# Antibody mutations against phosphoribosyl-AMP cyclohydrolase

Target, phosphoribosyl-AMP cyclohydrolase: MSIEELTFDAAGLIPAVVQQYDTREVLMVGWMNAEAVRRTAATGRSTFWSRSRQEYWVKGETSGHRQHVQQILVDCDADTLLVLVDQEGPACHTGTRSCFEHGEIEVAV

Starting antibody Fv, numbered sequentially along each chain: VH: QVQLVQSGAEVKKPGSSVKVSCKASGYTNPFYIDHWVRQAPGQGLEWIGYIMPLFGTIEYNQKFKDKATITADESTNTAYMELSSLRSEDTAVYYCARQDFNIFYWGQGTLVTVSS VL: DIQMTQSPSTLSASVGDRVTITCSASSSDGDLHWYQQKPGKAPKLLIYTTSRRASGVPARFSGSGSGTEFTLTISSLQPDDFATYYCHQFTAEPHTFGQGTKVEVK

Folding the sequences together gives this model.
């Protein structure tokens, strides 16, 4: 497999779904360009591209709540990454374990 | 577990070259990085460079950029390092190490001795 | 390039002693690894990402630090712990190692 087999969007980004490796809880979604993926592999720490700040950021670098990458999986059409991590503490800047604890959209049955 | 087995010790004359191999077994992760590290007799560890096969990336410590050439063959799961224009100060044990995100697996080392 | 300076270079200690080894980075370093090496053997990973013990490493080994200052501690030195220890900076390229700390029997 080579980096050219990944499908980046028009802005050169691929979404990364971050999941706790053992519980399989989805913790957050971040965006990576090819260099962010490379840095993630090279350091073992989740590294993302911030579209709004136009810079790289390492998850937990400031807070100390680090993401230790255990595995990266590629989805079926290679346009999304699943990043399996060992998350230290809360993954969300709001203090919750997961970023997906902040509301619900009602689904009609 | 990942195991790394390096090629055997080499005795070389000044001005020649040597190619050290590092064969990995028990591995499945495509994001791996193969590093080369040297240790001269009685000295500490020096990082030579690495190859990231998935990215086609090769990085060298500037000190070794004109000395070492790092390559890989993914079909045989083998990394290579060639040292050129050997001199006596190139005498060292050369290690390969495979990085799997945060975990490093080390080869047994290859002694390269450069003498007339 | 980030240079790593280990202190001390050599340490004489007895079984049961608390041993502390430091690494100082020339500029802010995000994380580092610690290795143990015995004569004629490859380095062995002890601590990864500053504070996490590698598989099979005894609990007497611990790591801490941030920024430019990092510490490896052996809480009660055992006979198997007489070795040379290296820190490894990997967050910036080129990677760099500390010069090593030899822990010898007193």
């Amino acid at each position: 497999m080579s980096i050219e087999e990944l499908t980046f969007d028009a802005a050169g980004l691929i979404p990364a779904v971050v999941q706790q490796y053992d519980t399989r809880e989805v913790l957050m979604v971040g965006w990576m360009n090819a260099e962010a993926v490379r840095r993630t592999a090279a350091t073992g720490r989740s590294t993302f591209w911030s579209r709004s700040r136009q810079e790289y950021w390492v998850k937990g670098e400031t807070s100390g709540h680090r993401q230790h990458v255990q595995q990266i999986l590629v989805d079926c059409d290679a346009d999304t990454l699943l990043v399996l991590v060992d998350q230290e503490g809360p993954a969300c800047h709001t203090g919750t374990r997961s970023c997906f604890e902040h509301g619900e959209i009602e689904v009609a049955v | 577990q990942v195991q790394l087995v390096q090629s055997g010790a080499e005795v070389k004359k000044p001005g020649s070259s040597v190619k050290v191999s590092c064969k990995a077994s028990g591995y499945t992760n495509p994001f791996y990085i193969d590093h080369w590290v040297r240790q001269a007799p009685g000295q500490g560890l020096e990082w030579i460079g690495y190859i990231m096969p998935l990215f086609g990336t090769i990085e060298y410590n500037q000190k070794f950029k004109d000395k070492a050439t790092i390559t890989a063959d993914e079909s045989t799961n083998t990394a290579y390092m060639e040292l050129s224009s050997l001199r006596s100060e190139d005498t060292a044990v050369y290690y390969c190490a495979r990085q799997d995100f945060n975990i490093f697996y080390w080869g047994q080392g290859t002694l390269v001795t450069v003498s007339s | 390039d980030i240079q790593m300076t280990q202190s001390p270079s050599t340490l004489s200690a007895s079984v049961g002693d608390r041993v502390t080894i430091t690494c100082s980075a020339s500029s802010s370093d995000g994380d580092l690894h610690w290795y143990q090496q015995k004569p004629g053997k490859a380095p062995k990973l002890l601590i990864y990402t500053t504070s996490r013990r590698a598989s099979g490493v005894p609990a007497r080994f611990s790591g801490s630090g941030s920024g430019t200052e990092f510490t490896l501690t052996i809480s009660s030195l055992q006979p198997d712990d007489f070795a040379t220890y290296y820190c490894h900076q990997f967050t910036a390229e080129p990677h760099t190692f500390g010069q090593g700390t030899k822990v010898e029997v007193k």

All structures and effects on binding described here were predicted by a model, and none was measured in the laboratory.

Trial 1. Heavy-chain p.Phe55His and p.Gln99Leu made the design far inferior by the score. In the starting design, Phe55 in CDR-H2 lay against the target's helical residues Ile3, Val37 and Arg38, while Gln99 in CDR-H3 hydrogen-bonded to the backbone of target Ala42. Histidine is more polar than phenylalanine, and leucine has no side-chain hydrogen-bond donor. Either loss could have mattered, but the variant could not be placed reliably on the target. The starting design remained the reference.

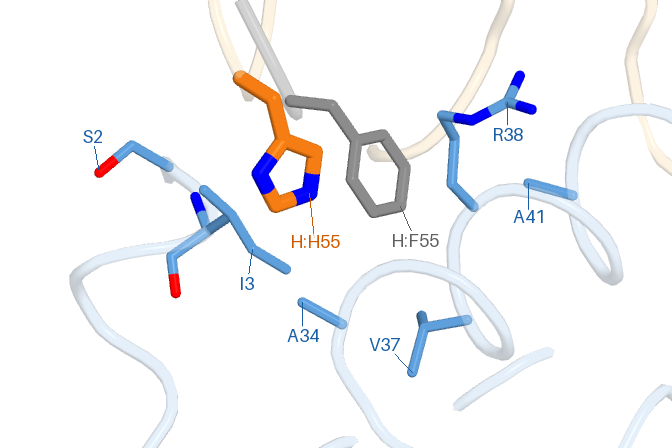
Heavy-chain p.Phe55His laid onto the earlier pose near target Ile3, Val37 and Arg38, with the old side chain gray, the new one orange and target residues blue. Throughout, dashed lines are the polar contacts of just the one model drawn; some don't hold up in repeat predictions, and the text doesn't count them.

Trial 2. Heavy-chain p.Thr57Val with light-chain p.Thr50Asp was superior by the score. Heavy-chain position 57 only grazed target Arg38 before and after. In CDR-L2, Asp50 turned a marginal contact with target Arg66, a loop residue, into a salt bridge. Light-chain Thr91 also gained contact with target Thr43, while heavy-chain Asn102 lost its hydrogen bond to the target Val69 backbone. The charge pairing was a plausible contributor, though not isolated. Both mutations entered the reference.

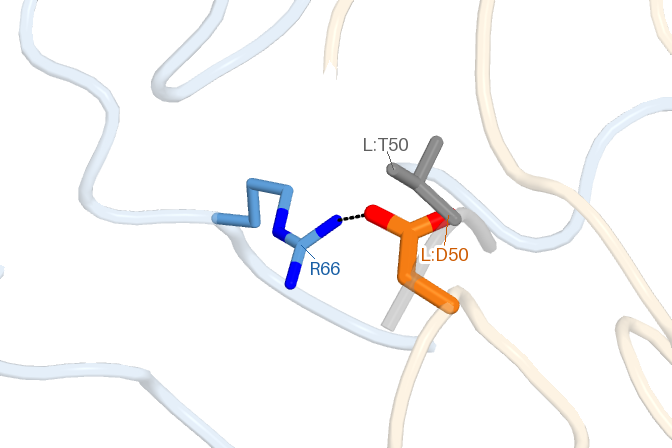
Light-chain p.Thr50Asp beside target Arg66.

Trial 3. With heavy-chain p.Phe55Tyr and p.Phe101Tyr, the design was far inferior to the reference. Tyr55 gained hydrogen bonds to the backbone of target Ala34 and Arg38 but lost Val37. In CDR-H3, Phe101 had covered target Ala41, Gly44 and the strand from Val69 to Ile72; Tyr101 lost Gly44 and hydrogen-bonded to the Ile72 backbone. Burying hydroxyl groups may have cost more than the new bonds repaid. Neither mutation was kept.

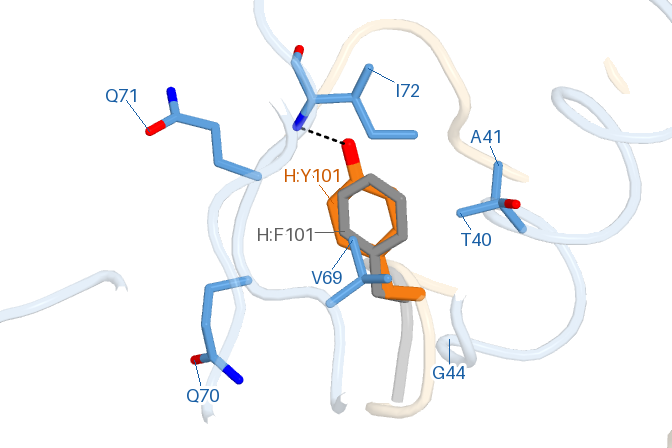
Heavy-chain p.Phe101Tyr near target Ala41, Gly44 and Val69 to Ile72.

Trial 4. Light-chain p.Phe90His and p.Thr91Asn left the score essentially unchanged. In CDR-L3, His90 preserved the ring contact with target Thr43 and added a hydrogen bond to its backbone, whereas Asn91 largely withdrew from it. Heavy-chain Asn102 gained a hydrogen bond to the target Gly44 backbone, but light-chain Arg52 came close to the like-charged target Arg66. These gains and losses may have cancelled, and the reference stood.

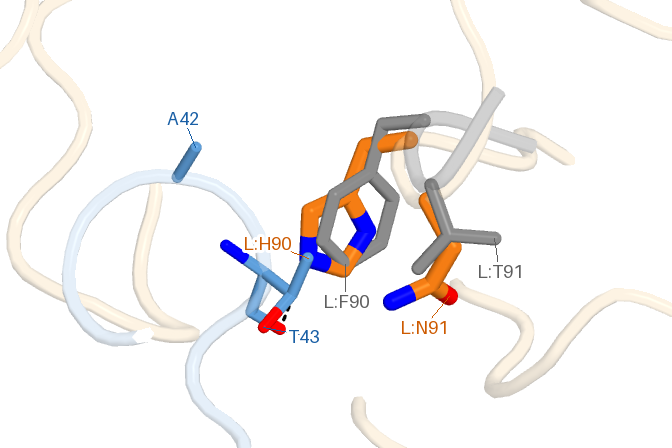
Light-chain p.Phe90His and p.Thr91Asn beside target Ala42 and Thr43.

Trial 5. Heavy-chain p.Leu54Gln and p.Val57Trp, both in CDR-H2, proved inferior by the score. Leu54 had rested against Met1 and Ser2 at the target's N-terminus. Gln54 lost those contacts and kept only the backbone-to-backbone hydrogen bond with target Ile3. Trp57 made fuller contact with target Arg38, while heavy-chain Phe31 lost target Ala41. The lost nonpolar contacts or the bulk of tryptophan could have been responsible. The pair was discarded.

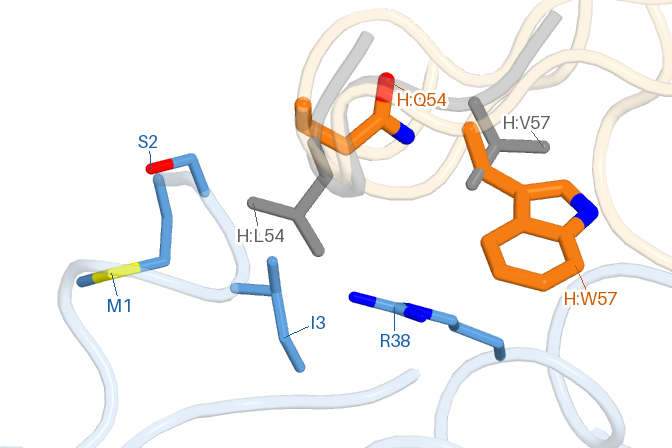
Heavy-chain p.Leu54Gln and p.Val57Trp with target Met1, Ser2, Ile3 and Arg38.

Trial 6. A far inferior score followed heavy-chain p.Phe31Trp and light-chain p.Phe90Asp. In CDR-H1, Trp31 retained the phenylalanine's contacts with target Val37, Ala41 and Ile72, and added a hydrogen bond to the Ile72 backbone. Asp90, however, lost target Thr43, as did neighboring light-chain Thr91. Exchanging a ring for a small charged group was the more visible damage, although a cost from the larger Trp31 could not be excluded. Neither was retained.

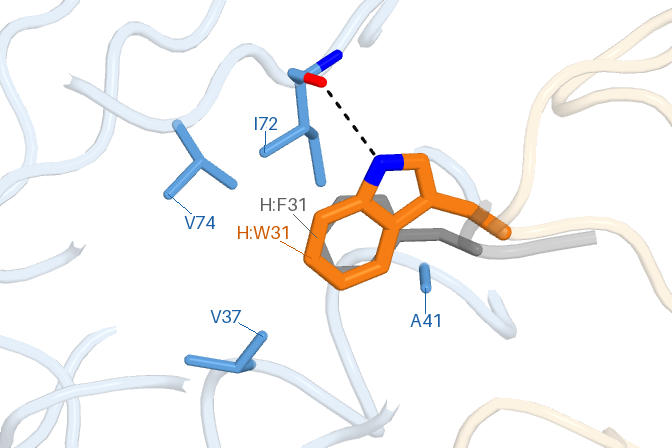
Heavy-chain p.Phe31Trp among target Val37, Ala41, Ile72 and Val74.

Trial 7. The combination of heavy-chain p.Tyr50Phe and light-chain p.Phe90Met was inferior by the score. Phe50 in CDR-H2 lost the tyrosine's faint contact with target Arg38. Met90 failed to stay against target Thr43, and light-chain Thr91 again lost it too, while heavy-chain Leu54 gained contact with target Ile3. Since flexible, nonpolar methionine lost a contact that histidine had held, ring shape seemed more relevant here than hydrophobicity. The reference was unchanged.

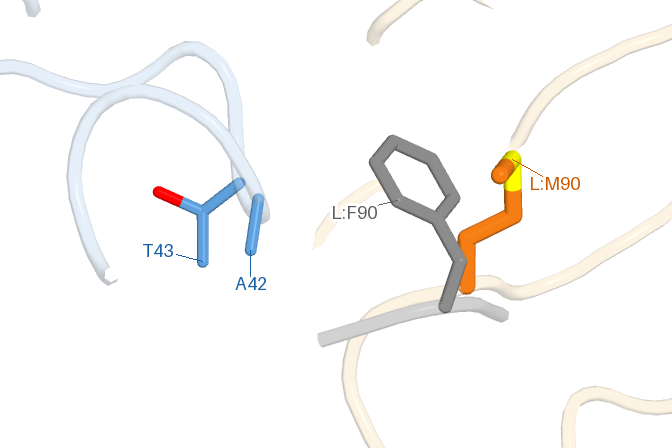
Light-chain p.Phe90Met near target Ala42 and Thr43.

Trial 8. Heavy-chain p.Phe101Ile with light-chain p.Thr91Asn scored about level with the reference. Ile101 kept target Ala41, Val69, Gln70 and Ile72 but gave up Gly44 and Gln71, and Asn91 loosened from target Thr43. Heavy-chain Phe31, Leu54 and Val57 gained contacts with target Val74, Ile3 and Arg38, respectively. Salt bridges disappeared from light-chain Asp31 and Asp50 to target Arg66, and from light-chain Arg52 to target Glu88. Position 101 apparently did not require an aromatic ring, but the pair was not adopted.

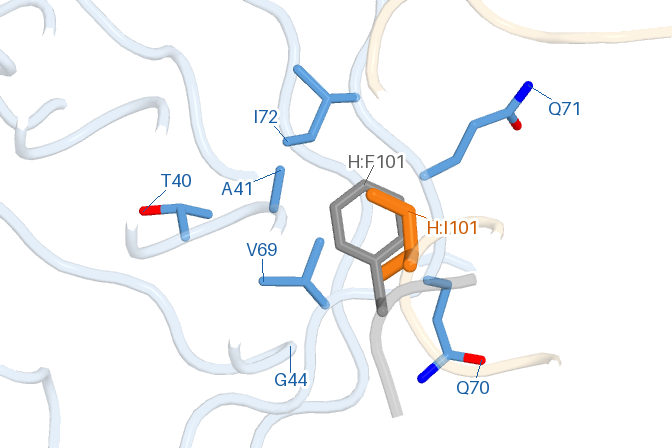
Heavy-chain p.Phe101Ile near target Ala41, Gly44 and Val69 to Ile72.

Trial 9. Light-chain p.Gly30Leu and p.Arg52Lys yielded a design superior by the score. In CDR-L1, Gly30 had made no lasting contact, whereas Leu30 hydrogen-bonded through its backbone to target Arg66, perhaps because replacing glycine restrained the loop. In CDR-L2, Lys52 kept the salt bridge to target Asp86 but gave up the arginine's contacts with His68 and Glu88. Heavy-chain Gln99 and Asn102 gained hydrogen bonds to the backbone of target Ala41 and Gly44, respectively. Heavy-chain Phe31 lost target Ala41, heavy-chain Phe101 lost Gly44, and light-chain Thr91 loosened from Thr43. Credit could not be divided between the mutations, and both joined the reference.

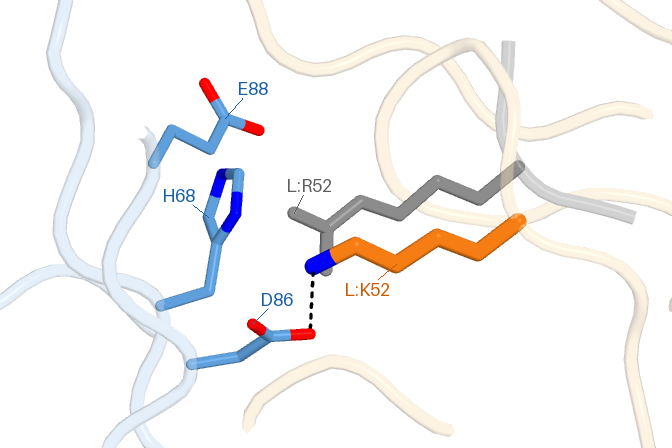
Light-chain p.Arg52Lys with target His68, Asp86 and Glu88.

Trial 10. The score hardly moved with light-chain p.Leu32Ile and p.Asp50Thr. Position 32 had no persistent target contact with either side chain. Restoring Thr50 removed its salt bridge to target Arg66, suggesting that this bridge was dispensable in the current reference, possibly because light-chain Asp29 and Asp31 also paired with that arginine. The reference kept Leu32 and Asp50.

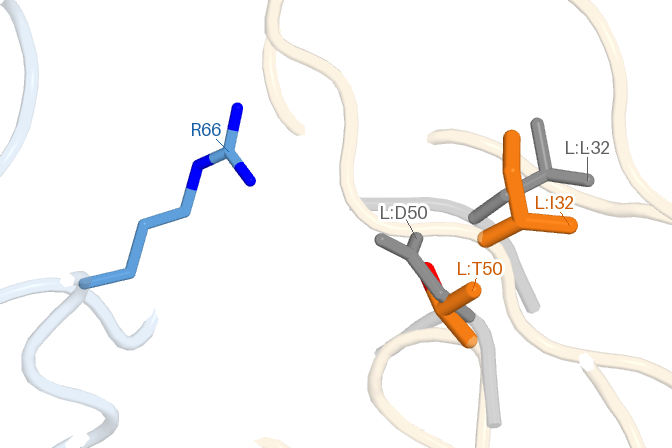
Light-chain p.Asp50Thr and p.Leu32Ile with target Arg66.

Trial 11. Heavy-chain p.Pro30Tyr and p.Phe31Tyr were together far inferior by the score. Tyr30 lost the proline's contact with target Met1, and Tyr31 left target Val37 and Ile72, only brushing Ala41. Heavy-chain Leu54 lost target Met1 and its backbone bond to Ile3, and heavy-chain Asn102 lost its bond to target Val69, although heavy-chain Val57 gained contact with target Arg38. Removing the proline or adding a hydroxyl at a nonpolar patch may have shifted the pose. Both mutations were dropped.

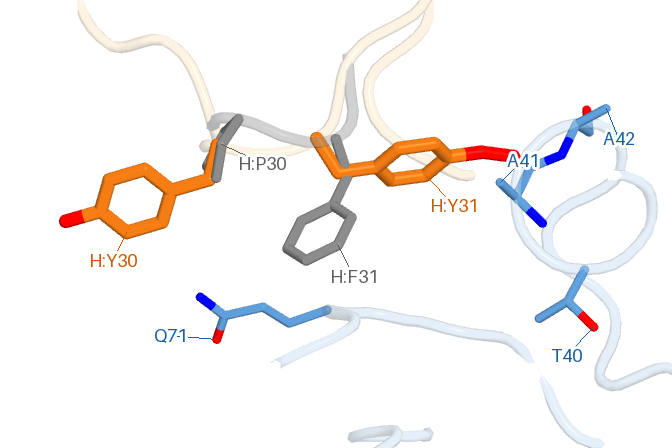
Heavy-chain p.Phe31Tyr and p.Pro30Tyr, with the old binder laid onto the new pose, near target Thr40, Ala41, Ala42 and Gln71.

Trial 12. Light-chain p.Leu30Ile and p.Lys52Phe gave an inferior score. Ile30 lost the backbone hydrogen bond to target Arg66 and only skimmed that residue and Arg45. Uncharged Phe52 could not maintain the salt bridge to target Asp86, and light-chain Asp31 lost its hydrogen bond and other contact with target His68. A nonpolar ring probably suited the acidic patch poorly, and isoleucine's branching near the backbone may have disturbed CDR-L1. The reference stayed as it was.

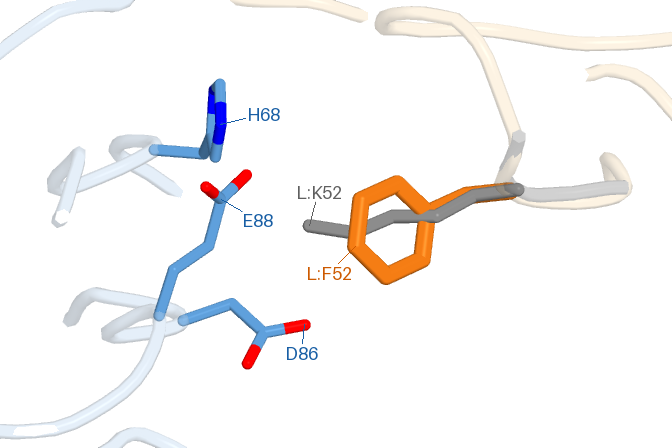
Light-chain p.Lys52Phe near target His68, Asp86 and Glu88.

Trial 13. Pairing heavy-chain p.Val57Trp with light-chain p.Lys52Arg produced a design inferior by the score. Trp57 pressed against target Arg38, which valine had only grazed, and Arg52 added a salt bridge to target Glu88 alongside the one to Asp86. These added contacts did not explain the outcome. Trp57 had also appeared in the inferior design of trial 5, making it a suspect, though it was never tested alone. Neither mutation was carried forward.

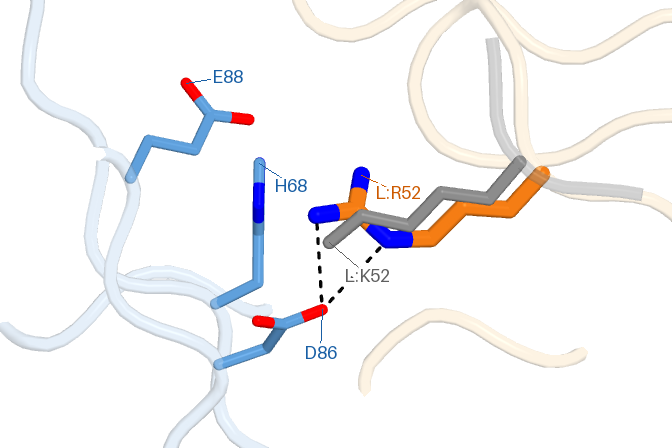
Light-chain p.Lys52Arg with target His68, Asp86 and Glu88.

Trial 14. Heavy-chain p.Phe55Ile and light-chain p.Thr91Ile were inferior to the reference. Ile55 kept target Arg38 but no longer reached Ile3 or Val37, while Ile91 settled against target Thr43 and Arg45. Heavy-chain Phe31 gained target Val74, and heavy-chain Ile33 and Met52 gained Ala41, but heavy-chain Asn102 lost its hydrogen bonds to target Gly44 and Val69. Isoleucine may have been too small to fill the space left by Phe55. The pair was set aside.

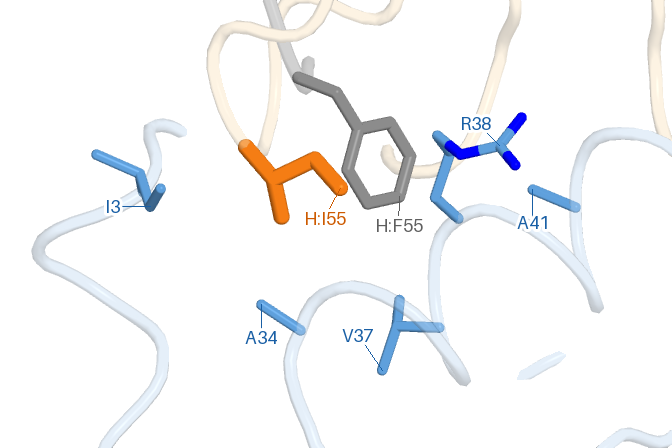
Heavy-chain p.Phe55Ile near target Ile3, Val37 and Arg38.

Trial 15. Light-chain p.Asp29Asn and p.Asp50Asn made no appreciable difference to the score. Asn29 kept the backbone hydrogen bond to target Arg45 and lost the salt bridges to Arg45 and Arg66, but also escaped the aspartate's like-charge approach to target Glu61. Asn50 exchanged its salt bridge with target Arg66 for a glancing contact. Reduced repulsion may have offset the losses, or light-chain Asp31 may have supplied enough negative charge. The reference was retained.

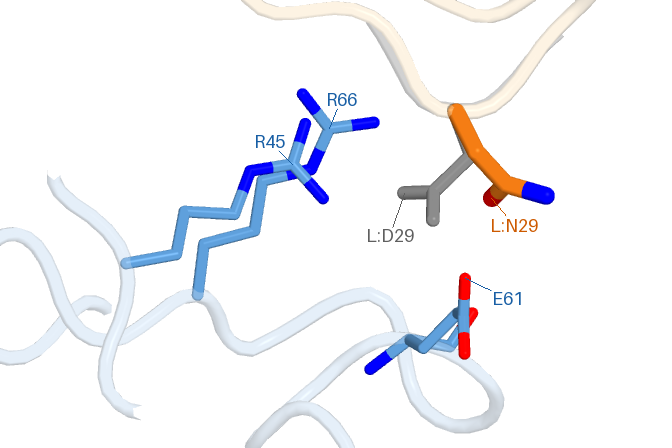
Light-chain p.Asp29Asn among target Arg45, Glu61 and Arg66.

Trial 16. With light-chain p.Asp50Thr and p.Phe90His, the score was again comparable to the reference. Thr50 lost the salt bridge to target Arg66, and light-chain Leu30 lost its backbone hydrogen bond to the same residue. His90 stayed against target Thr43. This supported the inference that either ring served at position 90 and that individual bonds to target Arg66 were expendable. Neither mutation was adopted.

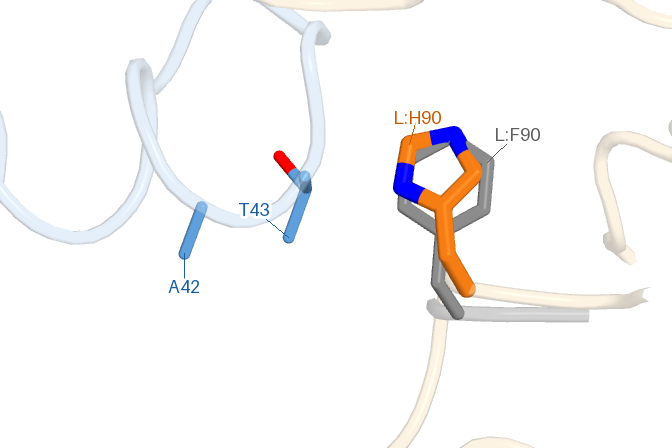
Light-chain p.Phe90His beside target Ala42 and Thr43.

Trial 17. Heavy-chain p.Gln99Asn and p.Phe101Val left the design far inferior by the score. The shorter Asn99 lost the hydrogen bonds to the backbone of target Ala41 and Ala42. Val101 kept only target Val69, losing Ala41 and Gln70 to Ile72. Heavy-chain Asn102 also lost target Gly44, and light-chain Leu30 lost its bond to target Arg66. New contacts from heavy-chain Phe31 to target Val74 and light-chain Lys52 to target Asp86 did not compensate. Both shortened side chains probably lacked the necessary reach, and neither was kept.

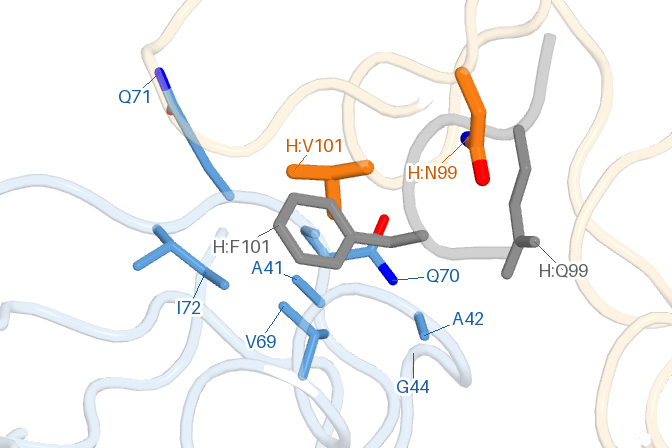
Heavy-chain p.Phe101Val and p.Gln99Asn near target Ala41, Ala42 and Val69 to Ile72.

The best design was the reference established in trial 9, carrying heavy-chain p.Thr57Val and light-chain p.Gly30Leu, p.Thr50Asp and p.Arg52Lys. It was far superior to the start by the score, and its interface was predicted with confidence.

Final sequence: VH: QVQLVQSGAEVKKPGSSVKVSCKASGYTNPFYIDHWVRQAPGQGLEWIGYIMPLFGVIEYNQKFKDKATITADESTNTAYMELSSLRSEDTAVYYCARQDFNIFYWGQGTLVTVSS VL: DIQMTQSPSTLSASVGDRVTITCSASSSDLDLHWYQQKPGKAPKLLIYTDSKRASGVPARFSGSGSGTEFTLTISSLQPDDFATYYCHQFTAEPHTFGQGTKVEVK

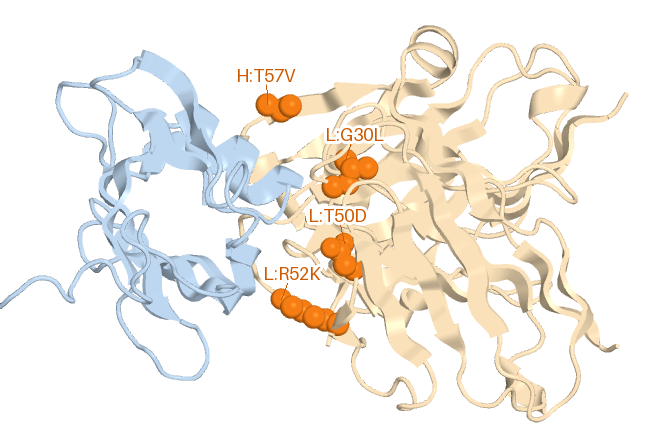
The final complex, with the target pale blue, the binder pale orange and side chains that differ from the start as orange spheres.

Because mutations came in pairs, the preferences at single positions remained inferences. The predictions favored a nonpolar heavy-chain core: Phe55 against target Ile3, Val37 and Arg38, Phe31 against target Val37 and Ile72, and Pro30 and Leu54 at the target's N-terminus. Heavy-chain position 101 suited a sizeable nonpolar side chain between target Ala41 and the Val69 to Ile72 strand, with phenylalanine retained and isoleucine tolerated. Heavy-chain Gln99 and Asn102 supplied polar groups that reached the target backbone at Ala41, Ala42, Gly44 and Val69.

On the light chain, the predictions favored a phenylalanine or histidine ring at position 90 against target Thr43, and Leu30 together with Lys52, the latter facing target Asp86. Acidic residues complemented target Arg45 and Arg66, although the charges on light-chain Asp29 and Asp50 appeared dispensable in the final design.

The predictions argued against tyrosine at heavy-chain positions 31, 55 and 101, tryptophan at 31 and 57, shorter side chains at 99, and replacing the ring at light-chain position 90 with aspartate or methionine. Overall, they favored preserving the fit of the nonpolar core and the hydrogen bonds to the target backbone over adding bulk or further salt bridges.